# Reshaping a nanobody against an antirestriction protein

The starting design is a nanobody that sits against a mostly helical patch of an antirestriction protein from Aeromonas veronii. All structures and binding effects described here are computed predictions, not measurements, and may be mistaken.

Target sequence: MLSIRGGSWEYCEDSLTGTWYMRPVDTSQSIHIAVFGNFFDEKVSPDAAGVIVTLFALNTLCYRFQNEPKVFEAFERLKEFAAKHQEGGAIYRAID

Starting nanobody: QVQLQESGGGLVQAGDSLRLSCAASGRTISNDPVGWFRQAPGKEREFVAASARRTYYADSVKGRFTISRNNAKNTVYLQMNSLKPEDTAVYYCVAFLRIGRGPGPGSERYDYWGQGTQVTVSS

Predicted starting complex, target first:
């Protein structure tokens, strides 16, 4: 189970690849992410938190819509983006 | 979306070694948790090993079995040493779509299953 707090979120997109995610507008503080299934429990930047939350949302949609091509493609693109992210280690620990 | 094909099973004597292979096709599995289950006649499917950020083993195989992968070949391996008659089973390669759950003993965590390869260990 993923736990997140409320607040304003903004859309982010890499125009070259079309990779997108949502992230908190407030970038002044670290975000605490807890993932109960794999026991991840760390603070990350708001950008990394946005990538993590978006990956979970897209993964849930992939499961619900049985491999809908656009959802699956968005999920895979964001995983590739996450692999190259400065906080990629933490992101991949969270989604493990 | 992903197809898993096991190979390397067979009939061996107690104390022998075998290496199972699992070739994935349809997509790259280098970033996905993959692993092995086994099912002996008349028993439920049992977790054996998984490779994710870390490697995980069932207690019954720790120290004897080693999971590894070759991402360039899109392949996962299970090296089985010091085999015992109780290791006799059909061995299944597994992978899963769901993130955030980690590898574990529940078969329901794994969305993709191979056809299985028979391993028989005679005493």
């Amino acid at each position: 189970m993923l736990s997140i707090r409320g607040g304003s979120w903004e859309y982010c997109e890499d125009s070259l690849t079309g990779t997108w995610y949502m992230r908190p507008v407030d970038t002044s503080q670290s975000i605490h992410i807890a993932v109960f299934g794999n026991f991840f429990d760390e603070k990350v930047s708001p950008d990394a938190a946005g990538v993590i939350v978006t990956l979970f949302a897209l993964n849930t949609l992939c499961y619900r819509f049985q491999n809908e091509p656009k959802v699956f493609e968005a999920f895979e693109r964001l995983k590739e983006f996450a692999a190259k992210h400065q906080e990629g280690g933490a992101i991949y620990r969270a989604i493990d | 979306q992903v197809q898993l094909q096991e190979s390397g099973g067979g009939l061996v004597q107690a104390g022998d070694s075998l290496r199972l292979s699992c070739a994935a096709s349809g997509r790259t599995i280098s970033n996905d948790p993959v692993g092995w289950f086994r099912q002996a006649p008349g028993k439920e499917r049992e977790f054996v090993a998984a490779s994710a950020r870390r490697t995980y083993y069932a207690d019954s195989v720790k120290g004897r079995f080693t999971i590894s992968r070759n991402n360039a070949k899109n392949t996962v391996y299970l090296q089985m040493n010091s085999l015992k008659p109780e290791d006799t089973a059909v061995y299944y390669c597994v992978a899963f779509l769901r993130i955030g759950r980690g590898p574990g003993p529940g078969s329901e965590r794994y969305d993709y299953w191979g056809q299985g390869t028979q391993v028989t260990v005679s005493s």

Residues are numbered sequentially along each chain, not by an antibody scheme. The nanobody's third binding loop, CDR3, places I99 among target L55, F56, N59, F75 and I95, while its backbone hydrogen-bonds to target N38, N59, I95 and D96. Its R98 rests on target Y63. In CDR1, R27 touches target F72 and D32 forms a salt bridge with target K79. In CDR2, R53 meets target D96.

Each variant is made from and compared with the parent sequence, meaning the best design so far.

## L97R

Problem: What happens when L97R puts a positive charge into CDR3?

Solution: The replacement is predicted to diminish binding sharply. L97 hydrogen-bonds through its backbone to target N59, whereas the arginine variant has no reliable pose. Nearby target aromatic rings may make poor surroundings for a charge.

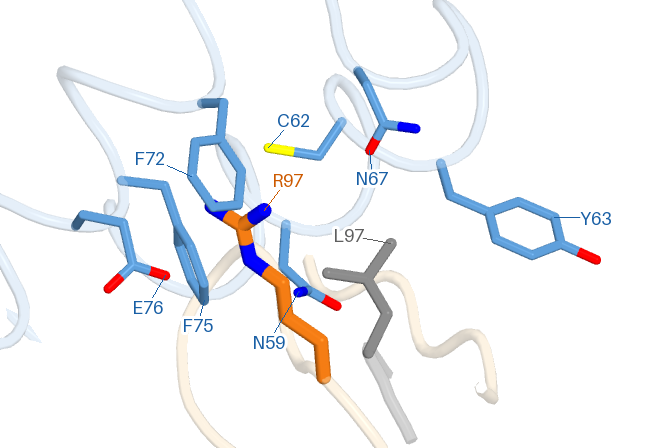
L97R overlaid on the parent pose, with the old side chain gray, the new one orange and target residues, including N59, Y63 and F72, blue. The close-ups each come from a single predicted structure, whose polar contacts are dashed; the description keeps to bonds found in a majority of the models.

## L97E

Problem: How does a negative charge, L97E, fare there?

Solution: It comes out far behind in the prediction. The backbone bond to target N59 can no longer be placed with confidence. Since both charges do badly, this position probably prefers a neutral residue, and leucine stays.

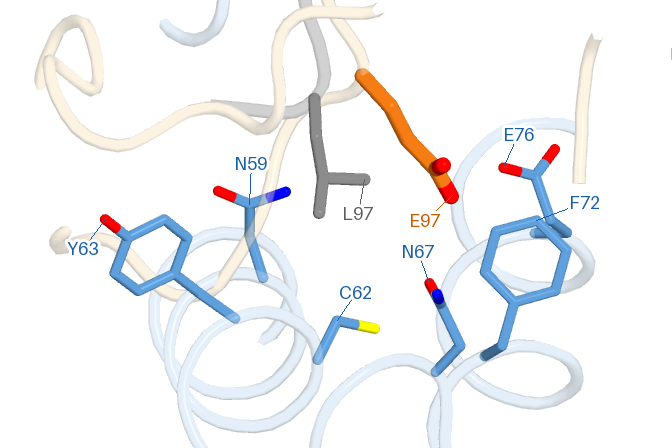
L97E overlaid on the parent pose near target N59, Y63, F72 and E76.

## F96Y

Problem: What does adding a hydroxyl to CDR3 through F96Y do?

Solution: The modelled interaction gets much stronger, and this variant becomes the parent sequence. Neither ring touches the target steadily, but the pose shifts: binder Q1 now meets target F72, binder N31 meets target Y92, and binder L97 meets target C62. The effect seems indirect, perhaps through the shape of the loop.

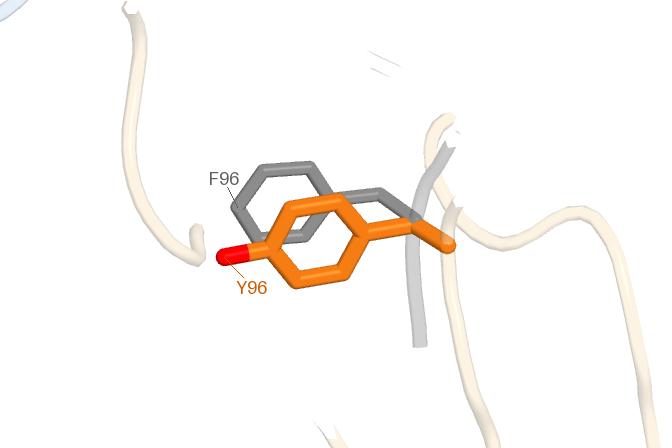
F96Y, with no target residue close enough to be drawn.

## R98P and G100W

Problem: How does CDR3 respond to R98P with G100W?

Solution: Predicted binding diminishes greatly, so neither is kept. In the parent, R98 lies against target Y63 and bonds to it through the backbone, while G100 pairs with the backbone of target N38, I95 and D96. The variant finds no dependable pose. Proline restricts the backbone and tryptophan demands room, so either could be responsible.

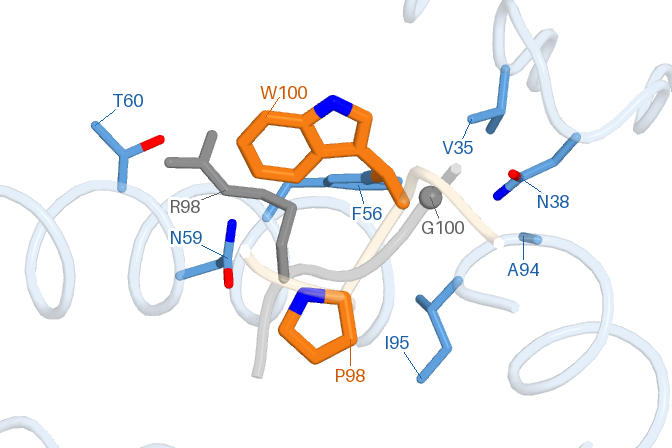
G100W and R98P with target residues including N38, F56, N59 and I95.

## R27F, L97I and R98L

Problem: What follows from R27F in CDR1 plus L97I and R98L in CDR3?

Solution: The trio falls far behind in the prediction and is dropped. Binder R27 had touched target F72, R98 had touched target Y63, and L97 had nestled among target C62, Y63, F72 and F75. Hydrophobic replacements might seem to suit such partners, yet no convincing pose emerges, and the cause cannot be pinned on one of them.

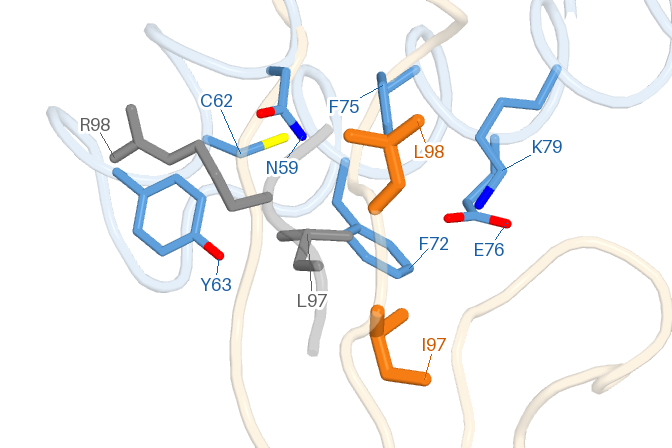
L97I and R98L overlaid on the parent pose near target C62, Y63, F72 and F75.

## L97H, R101Y and G102P

Problem: What do L97H, R101Y and G102P do together in CDR3?

Solution: They are predicted to boost binding, and all enter the parent sequence. H97 keeps the backbone bond to target N59 and adds one to target Y63, still touching that ring and target F72 but leaving target C62 and F75. Y101 preserves arginine's backbone bond to target D96. P102 rests on target N38, where glycine only grazed target D96.

Binder Q1 and N31 lose their packing, and G100 loses its bond to target N38. Proline may compensate by stiffening the loop, but the gain belongs to the set.

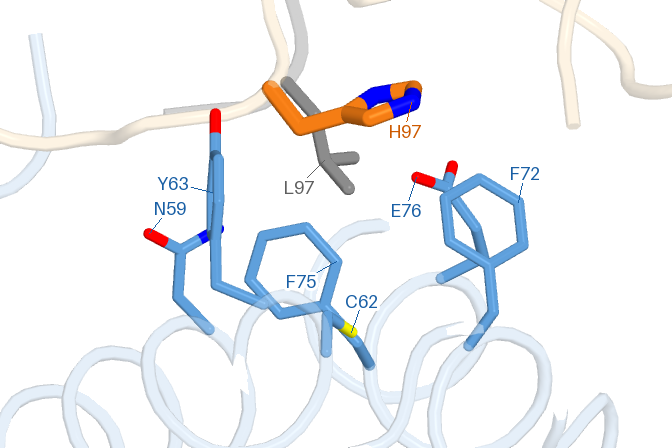
L97H beside target N59, C62, Y63, F72 and F75.

## G100R and D111H

Problem: Where does the CDR3 pair G100R and D111H land?

Solution: It lands far behind in the prediction and is set aside. Parent G100 bonds to the backbone of target I95 and D96, and D111 hydrogen-bonds to target Y63. The variant cannot be placed reliably. Arginine may crowd the close backbone approach, or histidine may disrupt the bond to the tyrosine.

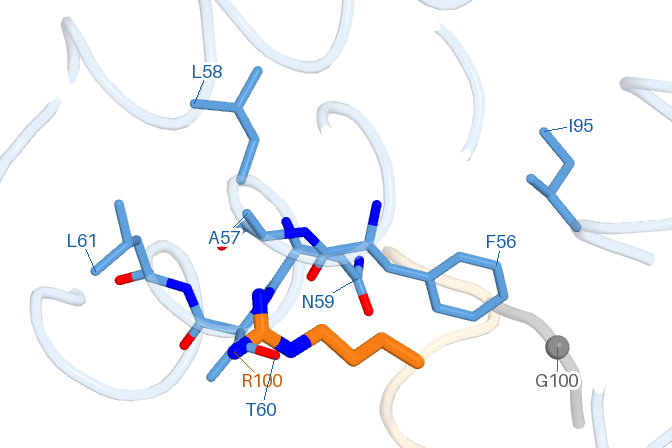
G100R overlaid on the parent pose near target F56, N59, T60 and I95.

## Y56V and G100E

Problem: What about Y56V in CDR2 with G100E in CDR3?

Solution: The modelled interaction gets much weaker, so the parent stands. Binder Y56 only brushes target D96, while G100 makes backbone bonds there, and no trustworthy pose survives their replacement. Losing the compact glycine is the likelier cause, although this pair does not isolate it.

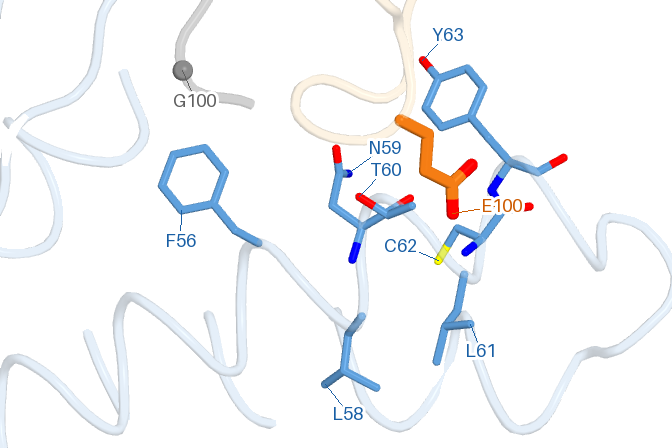
G100E overlaid on the parent pose near target F56, N59, T60 and Y63.

## H97Q, Y101R and P102G

Problem: How does H97Q fare alongside the CDR3 reversions Y101R and P102G?

Solution: The combination is predicted to diminish binding steeply and is discarded. The parent's contacts here, with target N59, Y63, F72, D96 and N38, give way to an uncertain pose. This variant differs from the earlier F96Y parent only in having glutamine for leucine at 97, suggesting that a flexible polar side chain suits the target's rings poorly.

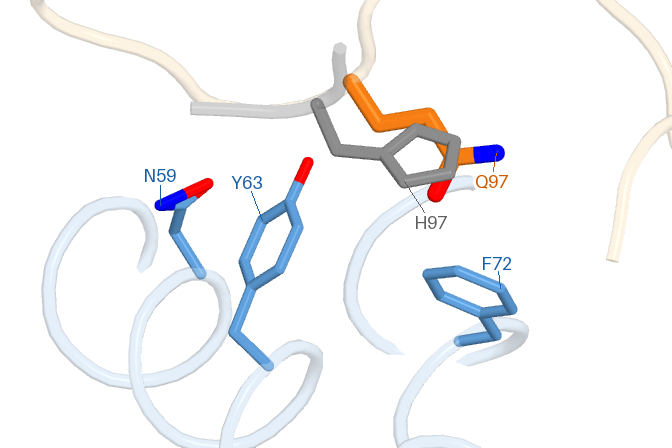
H97Q with target N59, Y63 and F72.

## G26H

Problem: What does G26H do in CDR1?

Solution: The variant comes out about level in the prediction, and the parent keeps glycine. Neither residue has a lasting contact with the target, which fits the lack of change.

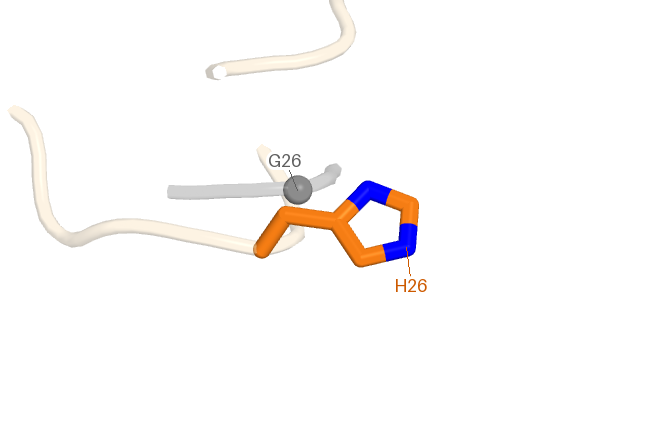
G26H, with no target residue near enough to be shown.

## R98V

Problem: How does shortening a CDR3 side chain with R98V play out?

Solution: The modelled interaction gets weaker, so arginine remains. Valine retains both the packing and the backbone bond with target Y63. Binder R53 gains contact with target Y92, G100 regains its bond to target N38, and D32 is no longer close to the like charge of target E76. These changes look favorable and do not explain the loss.

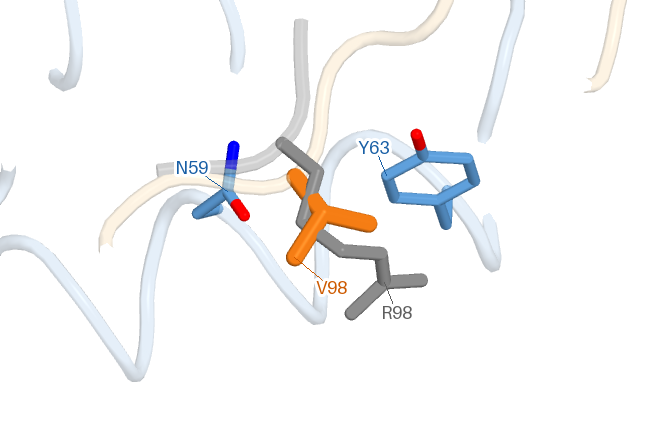
R98V next to target N59 and Y63.

## R53H

Problem: What is the effect of R53H in CDR2?

Solution: It comes out behind in the prediction and is not adopted. Both side chains touch target D96. Arginine's longer reach and positive charge plausibly suit that aspartate better than a mostly neutral histidine does.

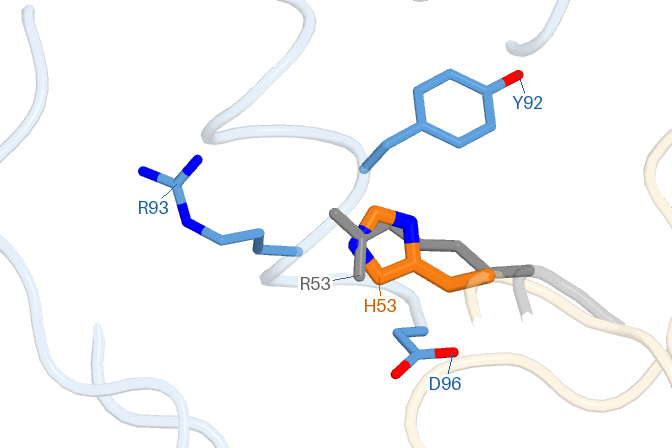
R53H with target Y92, R93 and D96.

## Y96F, P102G and G106S

Problem: What happens when CDR3 takes Y96F, P102G and G106S?

Solution: Expected binding diminishes markedly, leaving the parent in place. F96 loses tyrosine's faint contact with target Y63, and G102 trades proline's packing against target N38 for a glancing touch on target D96. Position 106 has no steady contact either way. The result agrees with the earlier gain from Y96, though the other replacements may contribute.

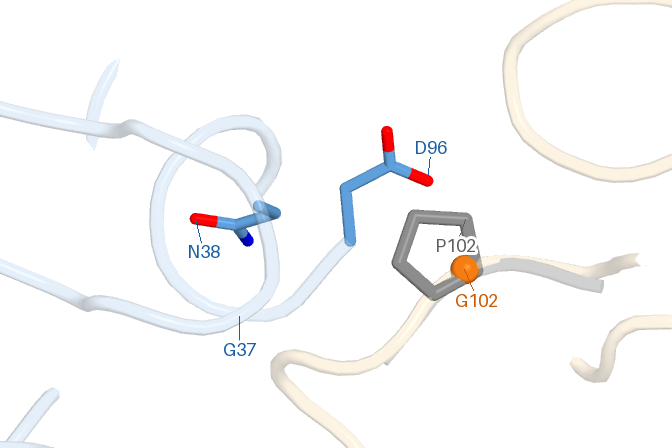
P102G beside target G37, N38 and D96.

## R53E and I99F

Problem: How do R53E in CDR2 and I99F in CDR3 fare together?

Solution: The prediction puts them far behind, and neither is retained. Parent I99 fits among target L55, F56, F75 and I95, and R53 meets target D96, but the variant lacks a credible pose. Phenylalanine may be too bulky for the pocket, and glutamate may repel the aspartate.

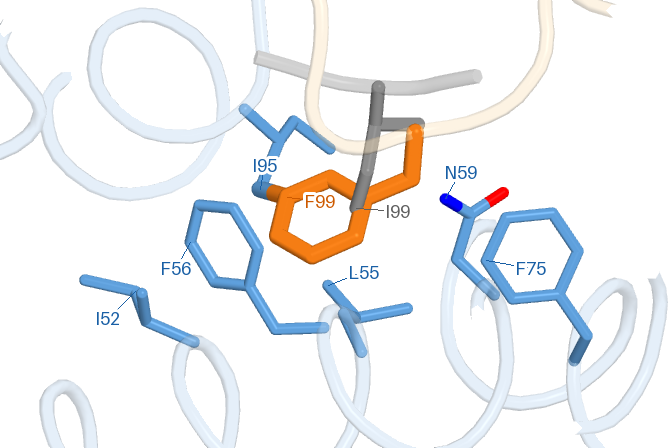
I99F among target I52, L55, F56, N59, F75 and I95.

## R53S, H97D and D111Y

Problem: What comes of R53S in CDR2 with H97D and D111Y in CDR3?

Solution: The modelled interaction becomes far weaker, and the parent is unchanged. Binder H97 and D111 both engage target Y63, and R53 touches target D96. With all of them replaced, the pose is unresolved. Aspartate at 97 echoes the earlier charged replacements, but need not be the only cause.

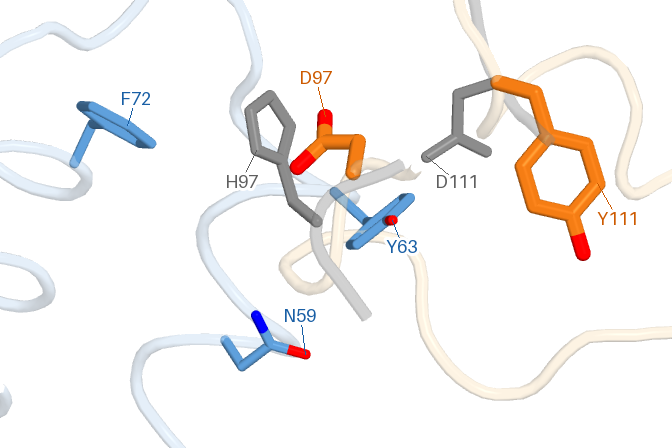
D111Y and H97D overlaid on the parent pose near target N59, Y63 and F72.

## I99S and Y101N

Problem: What do the smaller, polar replacements I99S and Y101N do in CDR3?

Solution: They are predicted to diminish binding severely and are left out. I99 had filled the target's hydrophobic pocket and Y101 had bonded to the backbone of target D96, whereas the variant has no clear pose. Serine probably leaves the pocket underfilled, though its effect cannot be separated from asparagine's.

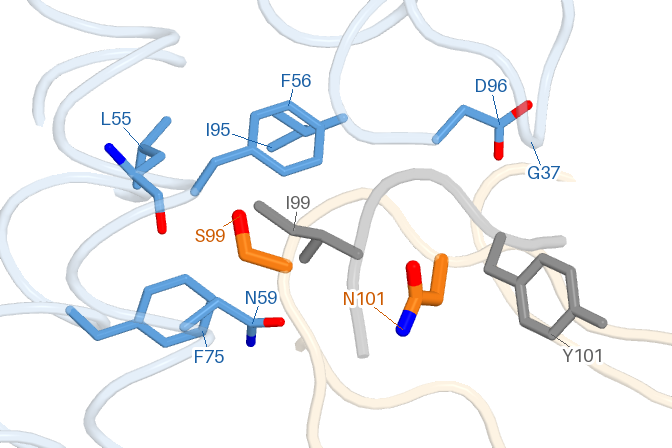
I99S and Y101N overlaid on the parent pose near target L55, F56, F75, I95 and D96.

## G26H and N31I

Problem: How does G26H behave when N31I joins it in CDR1?

Solution: The pair comes out ahead in the prediction and joins the parent sequence. N31 only skimmed target E76 and K79, whereas I31 lies against target Y92. H26 now grazes target F72, where binder Q1 takes over from R27. Because G26H alone made little difference, isoleucine's hydrophobic contact with the tyrosine ring probably drives the gain.

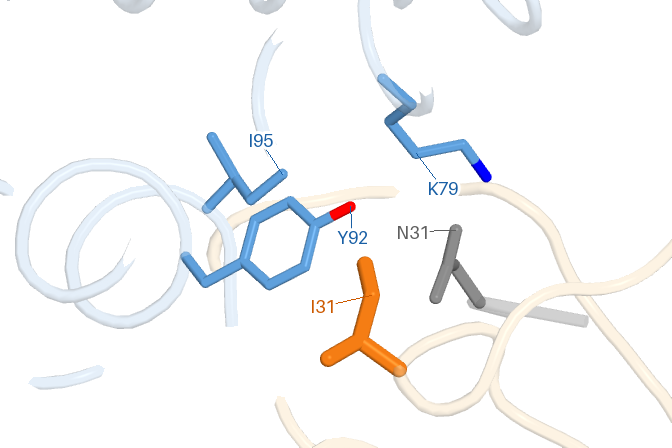
N31I near target K79, Y92 and I95, with the old binder overlaid on the new pose.

## D32Y, Y56W and Y96F

Problem: What results from D32Y in CDR1, Y56W in CDR2 and Y96F in CDR3?

Solution: The modelled interaction gets much weaker, and none is carried forward. Y32 touches and hydrogen-bonds to target E76, removing a like-charge pairing but sacrificing the salt bridge to target K79. W56 and F96 lose light contacts with target D96 and Y63, respectively. Binder Q1 leaves target F72, and backbone bonds from H97 to target Y63 and from G100 to target D96 disappear. Given its history, Y96F is a plausible contributor.

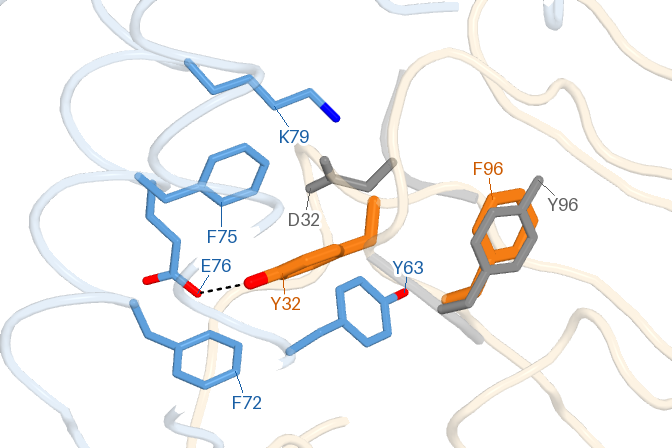
D32Y and Y96F with target Y63, F72, F75, E76 and K79.

## The resulting design

The best design overall carries G26H, N31I, F96Y, L97H, R101Y and G102P. It comes out far ahead of the start in the prediction, with a confidently modelled interface.

Final nanobody: QVQLQESGGGLVQAGDSLRLSCAASHRTISIDPVGWFRQAPGKEREFVAASARRTYYADSVKGRFTISRNNAKNTVYLQMNSLKPEDTAVYYCVAYHRIGYPPGPGSERYDYWGQGTQVTVSS

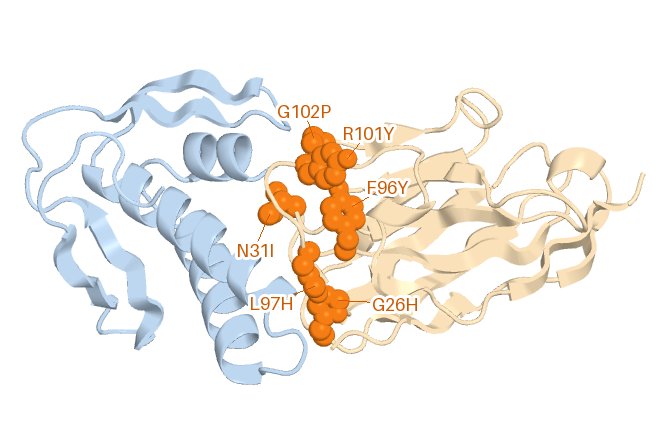
The final complex, with the target pale blue, the binder pale orange and side chains that differ from the start as orange spheres.

## What this target wants from a binder

The predictions favor a CDR3 that seats a medium-sized hydrophobic side chain, I99, among target L55, F56, F75 and I95, while its backbone bonds to target N59, Y63, I95 and D96. Glycine at 100 appears to allow that close approach. Binder H97, R98 and D111 gather around target Y63, with H97 favored as part of a set with Y101 and P102. Tyrosine is preferred to phenylalanine at 96 despite little direct contact.

Around this core, the predictions favor hydrophobic I31 against target Y92, and the best design keeps complementary charges: binder R53 with target D96, and binder D32 with target K79.

They argue against a charge or glutamine at binder position 97, valine at 98 and histidine at 53. Replacing I99, G100 or D111 also looks risky, although that evidence comes only from combined replacements.